The target is an acyl carrier protein from Streptomyces.

Target sequence: MDRDSVTRTGPATGPQHTSAQSTGTEDRLRRVWARLLRHEEIGPDAEFFESGGSSLLASRLLMRVRREFGVELTLEEVYEHRTLRQMAALVDAGAPRAGAAA

Starting minibinder sequence: SSERIRRRLRRAARRAFRVLRERAGVRRKMLEEMEREFLRDPLAEEAEEMLEEGVRFLKLYDPELAPILEAFLNEYRAAVQ

Predicted complex (target, then binder):
Amino acid sequence: MDRDSVTRTGPATGPQHTSAQSTGTEDRLRRVWARLLRHEEIGPDAEFFESGGSSLLASRLLMRVRREFGVELTLEEVYEHRTLRQMAALVDAGAPRAGAAA
Amino acid sequence: SSERIRRRLRRAARRAFRVLRERAGVRRKMLEEMEREFLRDPLAEEAEEMLEEGVRFLKLYDPELAPILEAFLNEYRAAVQ
């Protein structure tokens, strides 16, 4: 009847875990960066513009972040030489509230 | 020929991006980079997608500029047909 464990996925995998984990956002954002920058070794302290980013790629990044996370960052926030970790924190801070880091 | 199309597209791009840059404010650097990439090879395989992404971006972040880039995208499509 059920596909194994579909009903067993329990509340532990539900939304209550996403608000507490910047690591989850960081992993998802890392994949976005990797696709845009066309390389796969992006650590949490990597800086977008030092890793091959550009202002054009930053505009694409903003569109992907809006689509993936529902958060509207600005180019100015990316220009402040944000690391992957810092940008993930901005995403977490902007999700469900209007607050942006700047 | 491809070279004539490139020359036509480069001229049209310079005109369109000049208007965009003059009105862009904070987004000026992004538009300068978009123009630079396009002028490198207007017939590159990713050129159309880059312009399309730019139009979508401007529709959200600066909707008064979006028609300018969209008009150029339409000119681009007509030229490469």

All structures and binding outcomes here are computed predictions, not experimental measurements.

## Trial 1: E53D

Q: Is the binder worse after E53D than the starting design is?

A: Yes, it is predicted to bind worse. The mutation shortens Glu53, in binder helix 3, while keeping its negative charge. Neither design can be placed reliably on the target, so contacts cannot explain the drop.

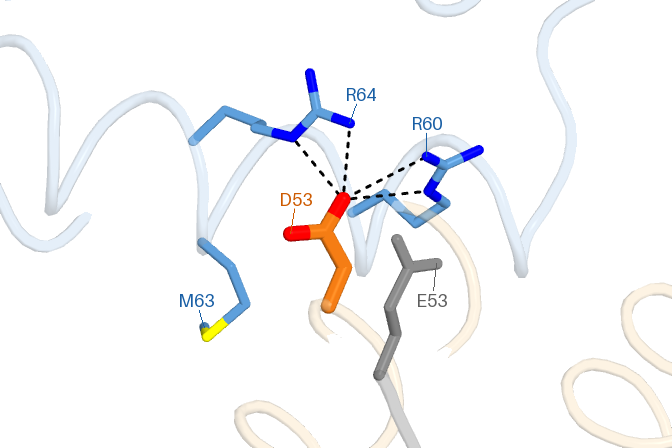
E53D, with the old side chain in gray, the new one in orange and target Arg60, Met63 and Arg64 in blue. In every panel, a dashed line is a polar contact in that particular model; only those that persist from model to model count as bonds in the text.

## Trial 2: Y61H

Q: Does Y61H favour or disfavour binding to the target?

A: It disfavours predicted binding relative to the start. Tyr61 in binder helix 3 becomes a smaller, more polar histidine, but how either design docks is uncertain, and so is the cause.

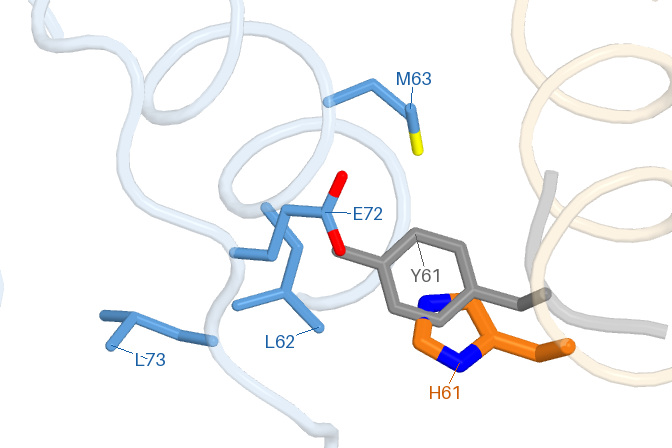
Y61H, with target Leu62, Met63, Glu72 and Leu73.

## Trial 3: E53Q

Q: If the E53Q variant were built, would it beat the running best at binding?

A: Probably not; it is expected to fall short. Glutamine keeps the length of binder Glu53 without its charge. There is no dependable binding geometry to link that change to a contact.

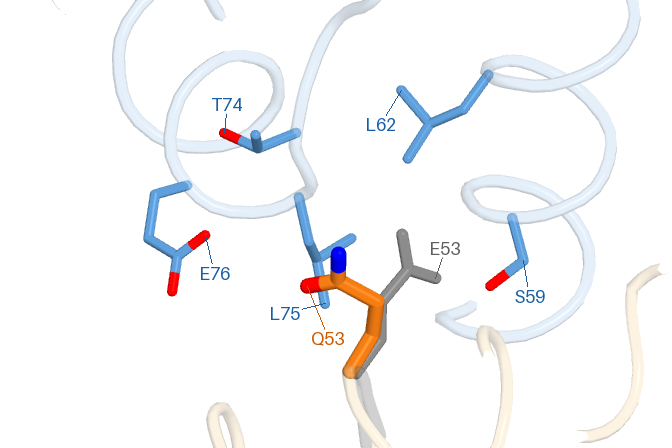
E53Q, with the old binder laid onto the new pose and target Ser59, Leu62, Thr74, Leu75 and Glu76 shown.

## Trial 4: M30F

Q: Does M30F reduce the binder's affinity for the target?

A: Yes, it reduces the computed affinity. A rigid aromatic ring replaces the flexible side chain of Met30 in binder helix 2. The binder's placement stays unresolved, leaving the loss unexplained.

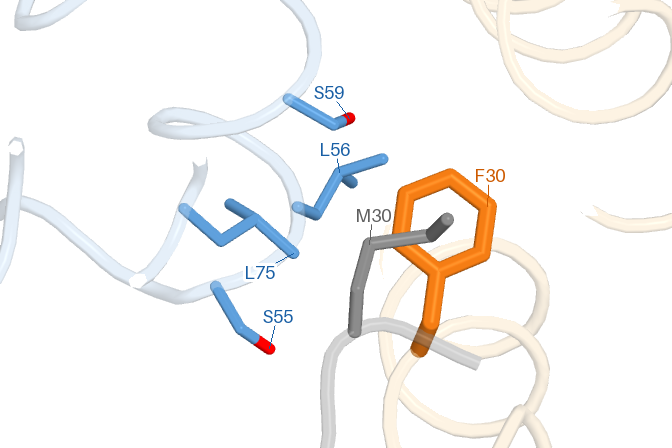
M30F, with target Ser55, Leu56, Ser59 and Leu75.

## Trial 5: E33F

Q: Which word fits the E33F variant's binding: stronger or weaker?

A: Weaker, by prediction. Acidic Glu33 in binder helix 2 becomes bulky and nonpolar, but neither complex is defined well enough to show why that hurts.

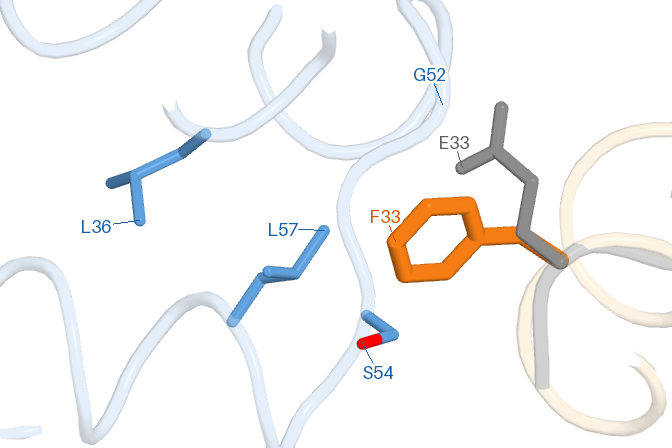
E33F, with the old binder laid onto the new pose and target Leu36, Gly52, Ser54 and Leu57 shown.

## Trial 6: E53Y

Q: Which direction does affinity move with E53Y?

A: Downward, as modelled. An uncharged aromatic side chain replaces binder Glu53, again with no trustworthy contacts to interpret. The starting design remains the running best.

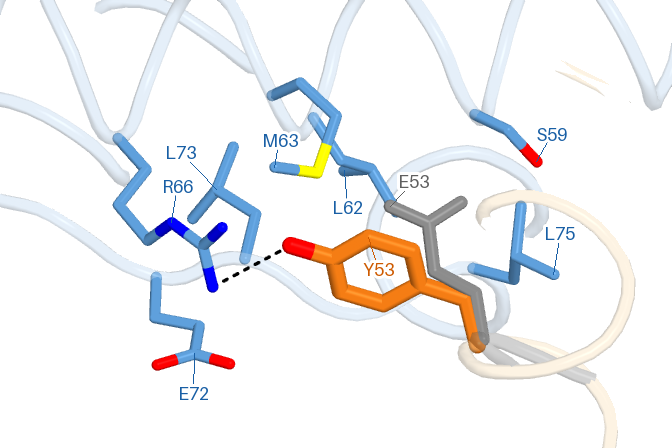
E53Y, with the old binder laid onto the new pose and target residues including Leu62, Met63, Arg66 and Leu75.

## Trial 7: R27W

Q: Does R27W leave the binder worse than the running best?

A: No, it is predicted to bind better. The previously uncertain complex takes on a defined arrangement, with Trp27 in binder helix 2 resting against target Leu62 and Leu75. A broad, largely nonpolar ring probably suits these leucines better than charged arginine does. R27W is carried forward.

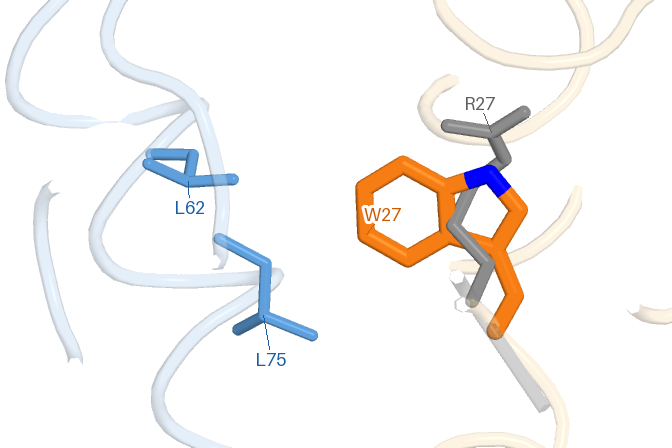
R27W, with target Leu62 and Leu75.

## Trial 8: R56E

Q: Is binding favoured or disfavoured by R56E?

A: It is strongly favoured in the prediction. Arg56 in binder helix 3 only grazes target Met63, whereas Glu56 lies against it and forms salt bridges with target Arg66 and Arg67. Reversing the charge likely turns an electrostatic mismatch into attraction.

Elsewhere, binder Glu33 meets target Leu56, binder Glu49 pairs with target Arg64, and binder Met50 settles against target Arg60, although binder Phe57 leaves target Leu62. R56E joins R27W in the running best.

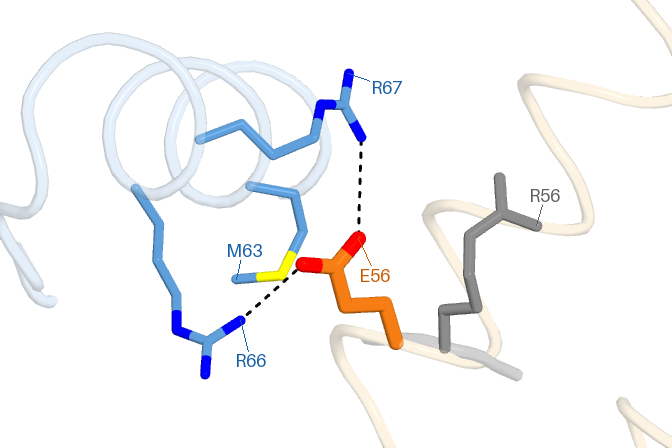
R56E, with target Met63, Arg66 and Arg67.

## Trial 9: E53D+F57Q

Q: Would an E53D+F57Q variant, once built, outdo the running best?

A: Probably not; it is predicted to fall far short. Binder Glu53 lies along target Arg60, Arg64 and Arg67 and forms salt bridges with each. Asp53 loses Arg67, keeps the other bridges and fits closely only against Arg60. Binder Gln57 retains the contacts of Phe57 with target Ser59 and Met63 but loses Leu75. Lost charge pairing and lost nonpolar contact may both matter, and this trial cannot separate them.

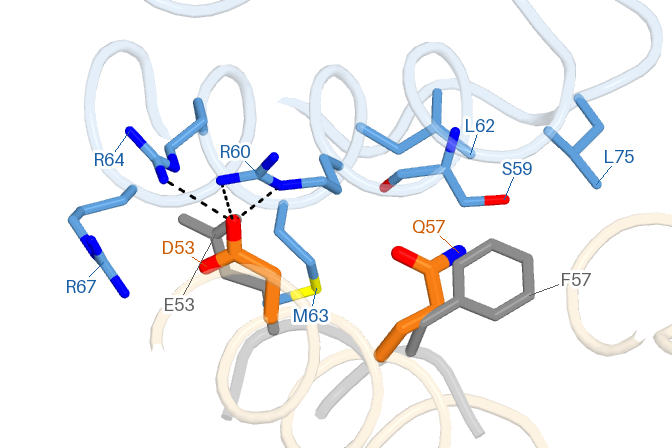
E53D+F57Q, with target residues including Ser59, Arg60, Met63, Arg64, Arg67 and Leu75.

## Trial 10: E37Q+M50R

Q: Does E37Q+M50R lower affinity for the target?

A: Yes, computed affinity drops sharply. Met50 in binder helix 3 sits against target Leu56 and Arg60; Arg50 loses the leucine and puts a positive charge beside Arg60. The salt bridges from binder Glu49 to target Arg64 and from binder Glu53 to target Arg67 also disappear. In binder helix 2, Glu37 only brushes target Leu56, and Gln37 brushes Leu56 and Arg60. Repulsion is a plausible cause, though neither mutation is tested alone.

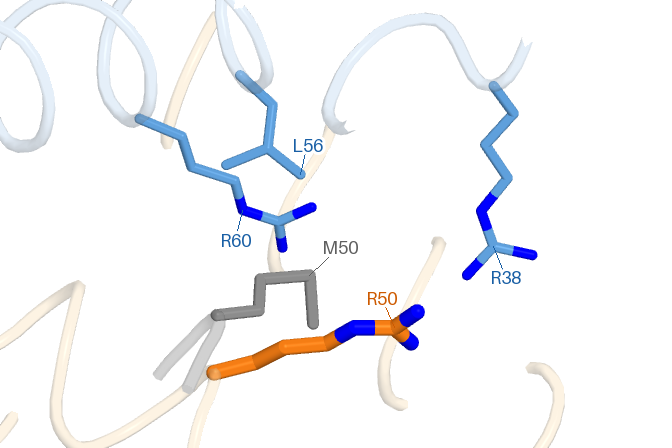
M50R, with target Arg38, Leu56 and Arg60.

## Trial 11: F57I

Q: Is binding stronger or weaker with F57I?

A: Much weaker, as modelled. Like Phe57, Ile57 in binder helix 3 touches target Ser59 and Met63, but it trades Leu75 for Leu62. Binder Lys29 and Met30 lose their hold on target Ser55, and Met30 shifts to Ser59. Being hydrophobic seems insufficient here: a flat ring may fit this surface better than a smaller, branched side chain.

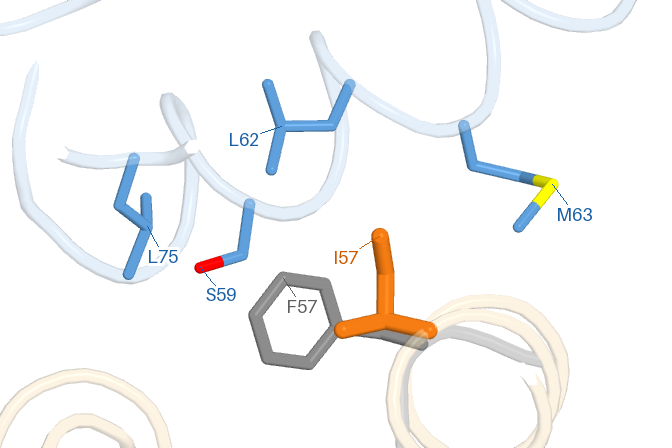
F57I, with target Ser59, Leu62, Met63 and Leu75.

## Trial 12: E33N+E56A

Q: Which way does E33N+E56A move affinity?

A: Steeply downward, by prediction. In the running best, binder Glu33 hydrogen-bonds to target Ser54 and to the backbone of Ser55 and Leu56, against which it also rests. Binder Glu56 engages target Met63, Arg66 and Arg67. With shorter, neutral residues at both positions, the binder no longer docks convincingly. It probably loses polar anchoring, but each mutation's share is unknown.

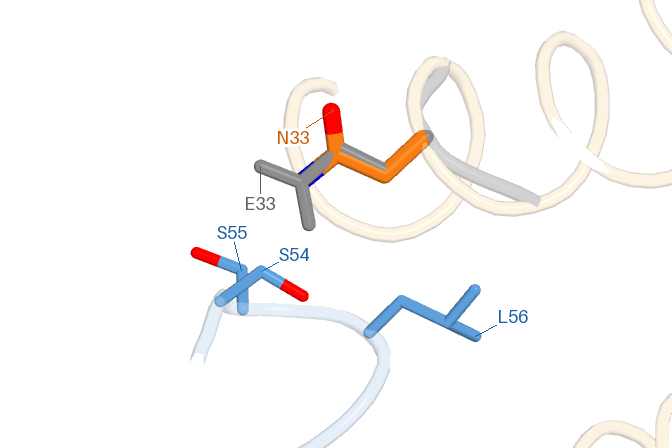
E33N, with the variant laid onto the earlier design's pose and target Ser54, Ser55 and Leu56 shown.

## Trial 13: E46D+E53D

Q: Is the binder worse after E46D+E53D than the running best is?

A: No, it is expected to bind better. Glu46 in binder helix 3 only skims target Arg38 and Arg60, while Asp46 forms a salt bridge with Arg60. Binder Asp53 keeps the bridges to target Arg60, Arg64 and Arg67, though it no longer lies along Arg67. Binder Lys29, Met30 and Glu33 lose their packing against target Ser55.

The added charge pairing may outweigh these losses. E53D fares poorly in trials 1 and 9, so its effect may depend on context, and E46D is not tested alone. Both mutations are carried forward.

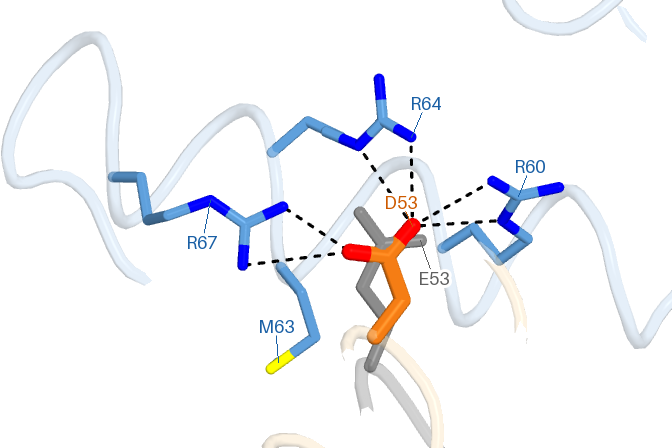
E53D, with target Arg60, Met63, Arg64 and Arg67.

## Trial 14: E49K

Q: Does E49K favour or disfavour binding?

A: It heavily disfavours predicted binding. Glu49 in binder helix 3 forms salt bridges with target Arg35 and Arg64. Lys49 loses them and brings a positive charge near target Arg67, likely replacing attraction with repulsion.

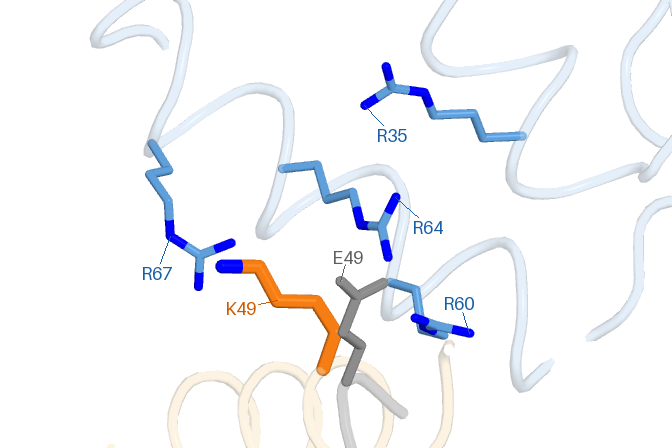
E49K, with target Arg35, Arg60, Arg64 and Arg67.

## Trial 15: E56W

Q: Assuming the E56W variant were built, would it beat the running best?

A: Probably not; its computed binding falls short. Binder Trp56 still leans on target Met63 but cannot form the salt bridges of Glu56 with target Arg66 and Arg67. Binder Met30 regains target Ser55, yet packing apparently does not make up for the missing charge.

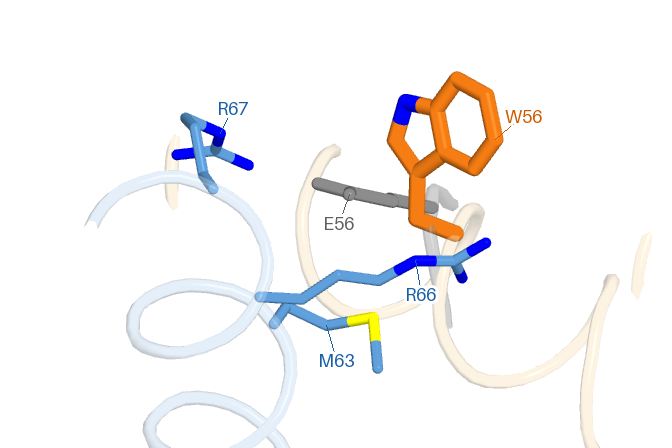
E56W, with target Met63, Arg66 and Arg67.

## Trial 16: K29A+F57A

Q: Does K29A+F57A reduce the binder's affinity?

A: Yes, it greatly reduces the modelled affinity. Lys29 in binder helix 2 has only a glancing contact with target Ser55, and Ala29 makes no consistent contact. Binder Ala57 keeps target Met63 but loses Ser59. Removing the ring may be the larger cost, in line with F57I, although a contribution from K29A cannot be excluded.

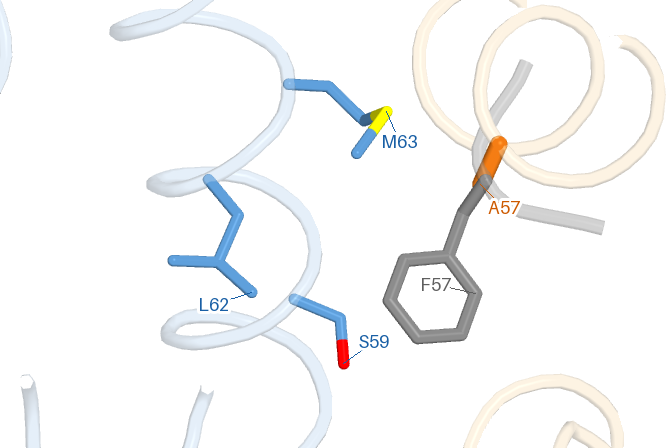
F57A, with target Ser59, Leu62 and Met63.

## Trial 17: D53Q

Q: Stronger or weaker: which describes binding after D53Q?

A: Far weaker, according to the prediction. Binder Asp53 forms salt bridges with target Arg60, Arg64 and Arg67, whereas Gln53 only hydrogen-bonds to Arg60. Binder Asp46, Glu49 and Glu56 also lose their bridges to target Arg60, Arg64 and Arg66, respectively. New contacts from binder Met30 to target Ser55 and from binder Phe57 to target Leu62 do not compensate. The charge at position 53 appears to hold a wider network together.

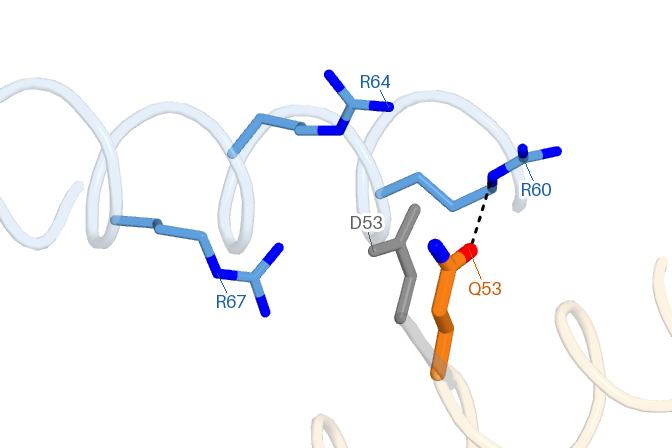
D53Q, with target Arg60, Arg64 and Arg67.

## The overall best design

The best design comes from trial 13 and carries R27W+E46D+E53D+R56E. It is predicted to bind far better than the start, with a confidently modelled interface.

Final sequence: SSERIRRRLRRAARRAFRVLRERAGVWRKMLEEMEREFLRDPLAEDAEEMLEDGVEFLKLYDPELAPILEAFLNEYRAAVQ

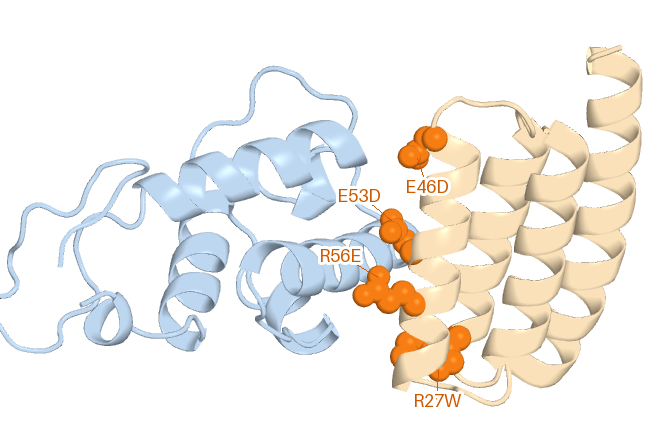
The whole final complex, with the target in pale blue, the binder in pale orange and the side chains that differ from the start as orange spheres.

## What this target wants from a binder

The predictions favour an acidic face on binder helix 3, where Asp46, Glu49, Asp53 and Glu56 meet the target's cluster of Arg35, Arg60, Arg64, Arg66 and Arg67. Either acid can form bridges from position 53, and aspartate comes out ahead only alongside Asp46.

They also favour sizeable nonpolar side chains around these charges: binder Trp27 on target Leu75, Phe57 on target Ser59 and Met63, Met50 along target Arg60, and Leu60 on target Met63 and Arg66. In binder helix 2, Met30, Met34 and Glu37 gather around target Leu56, while Glu33 hydrogen-bonds to target Ser54, Ser55 and the Leu56 backbone.

The predictions argue against positive charge at binder positions 49 and 56, and probably 50, against neutral residues at 53 or 56, and against giving up the ring at 57. Aromatic bulk improves predicted binding at position 27, beside the target's leucines, but not at 56, where an acid can pair with its arginines.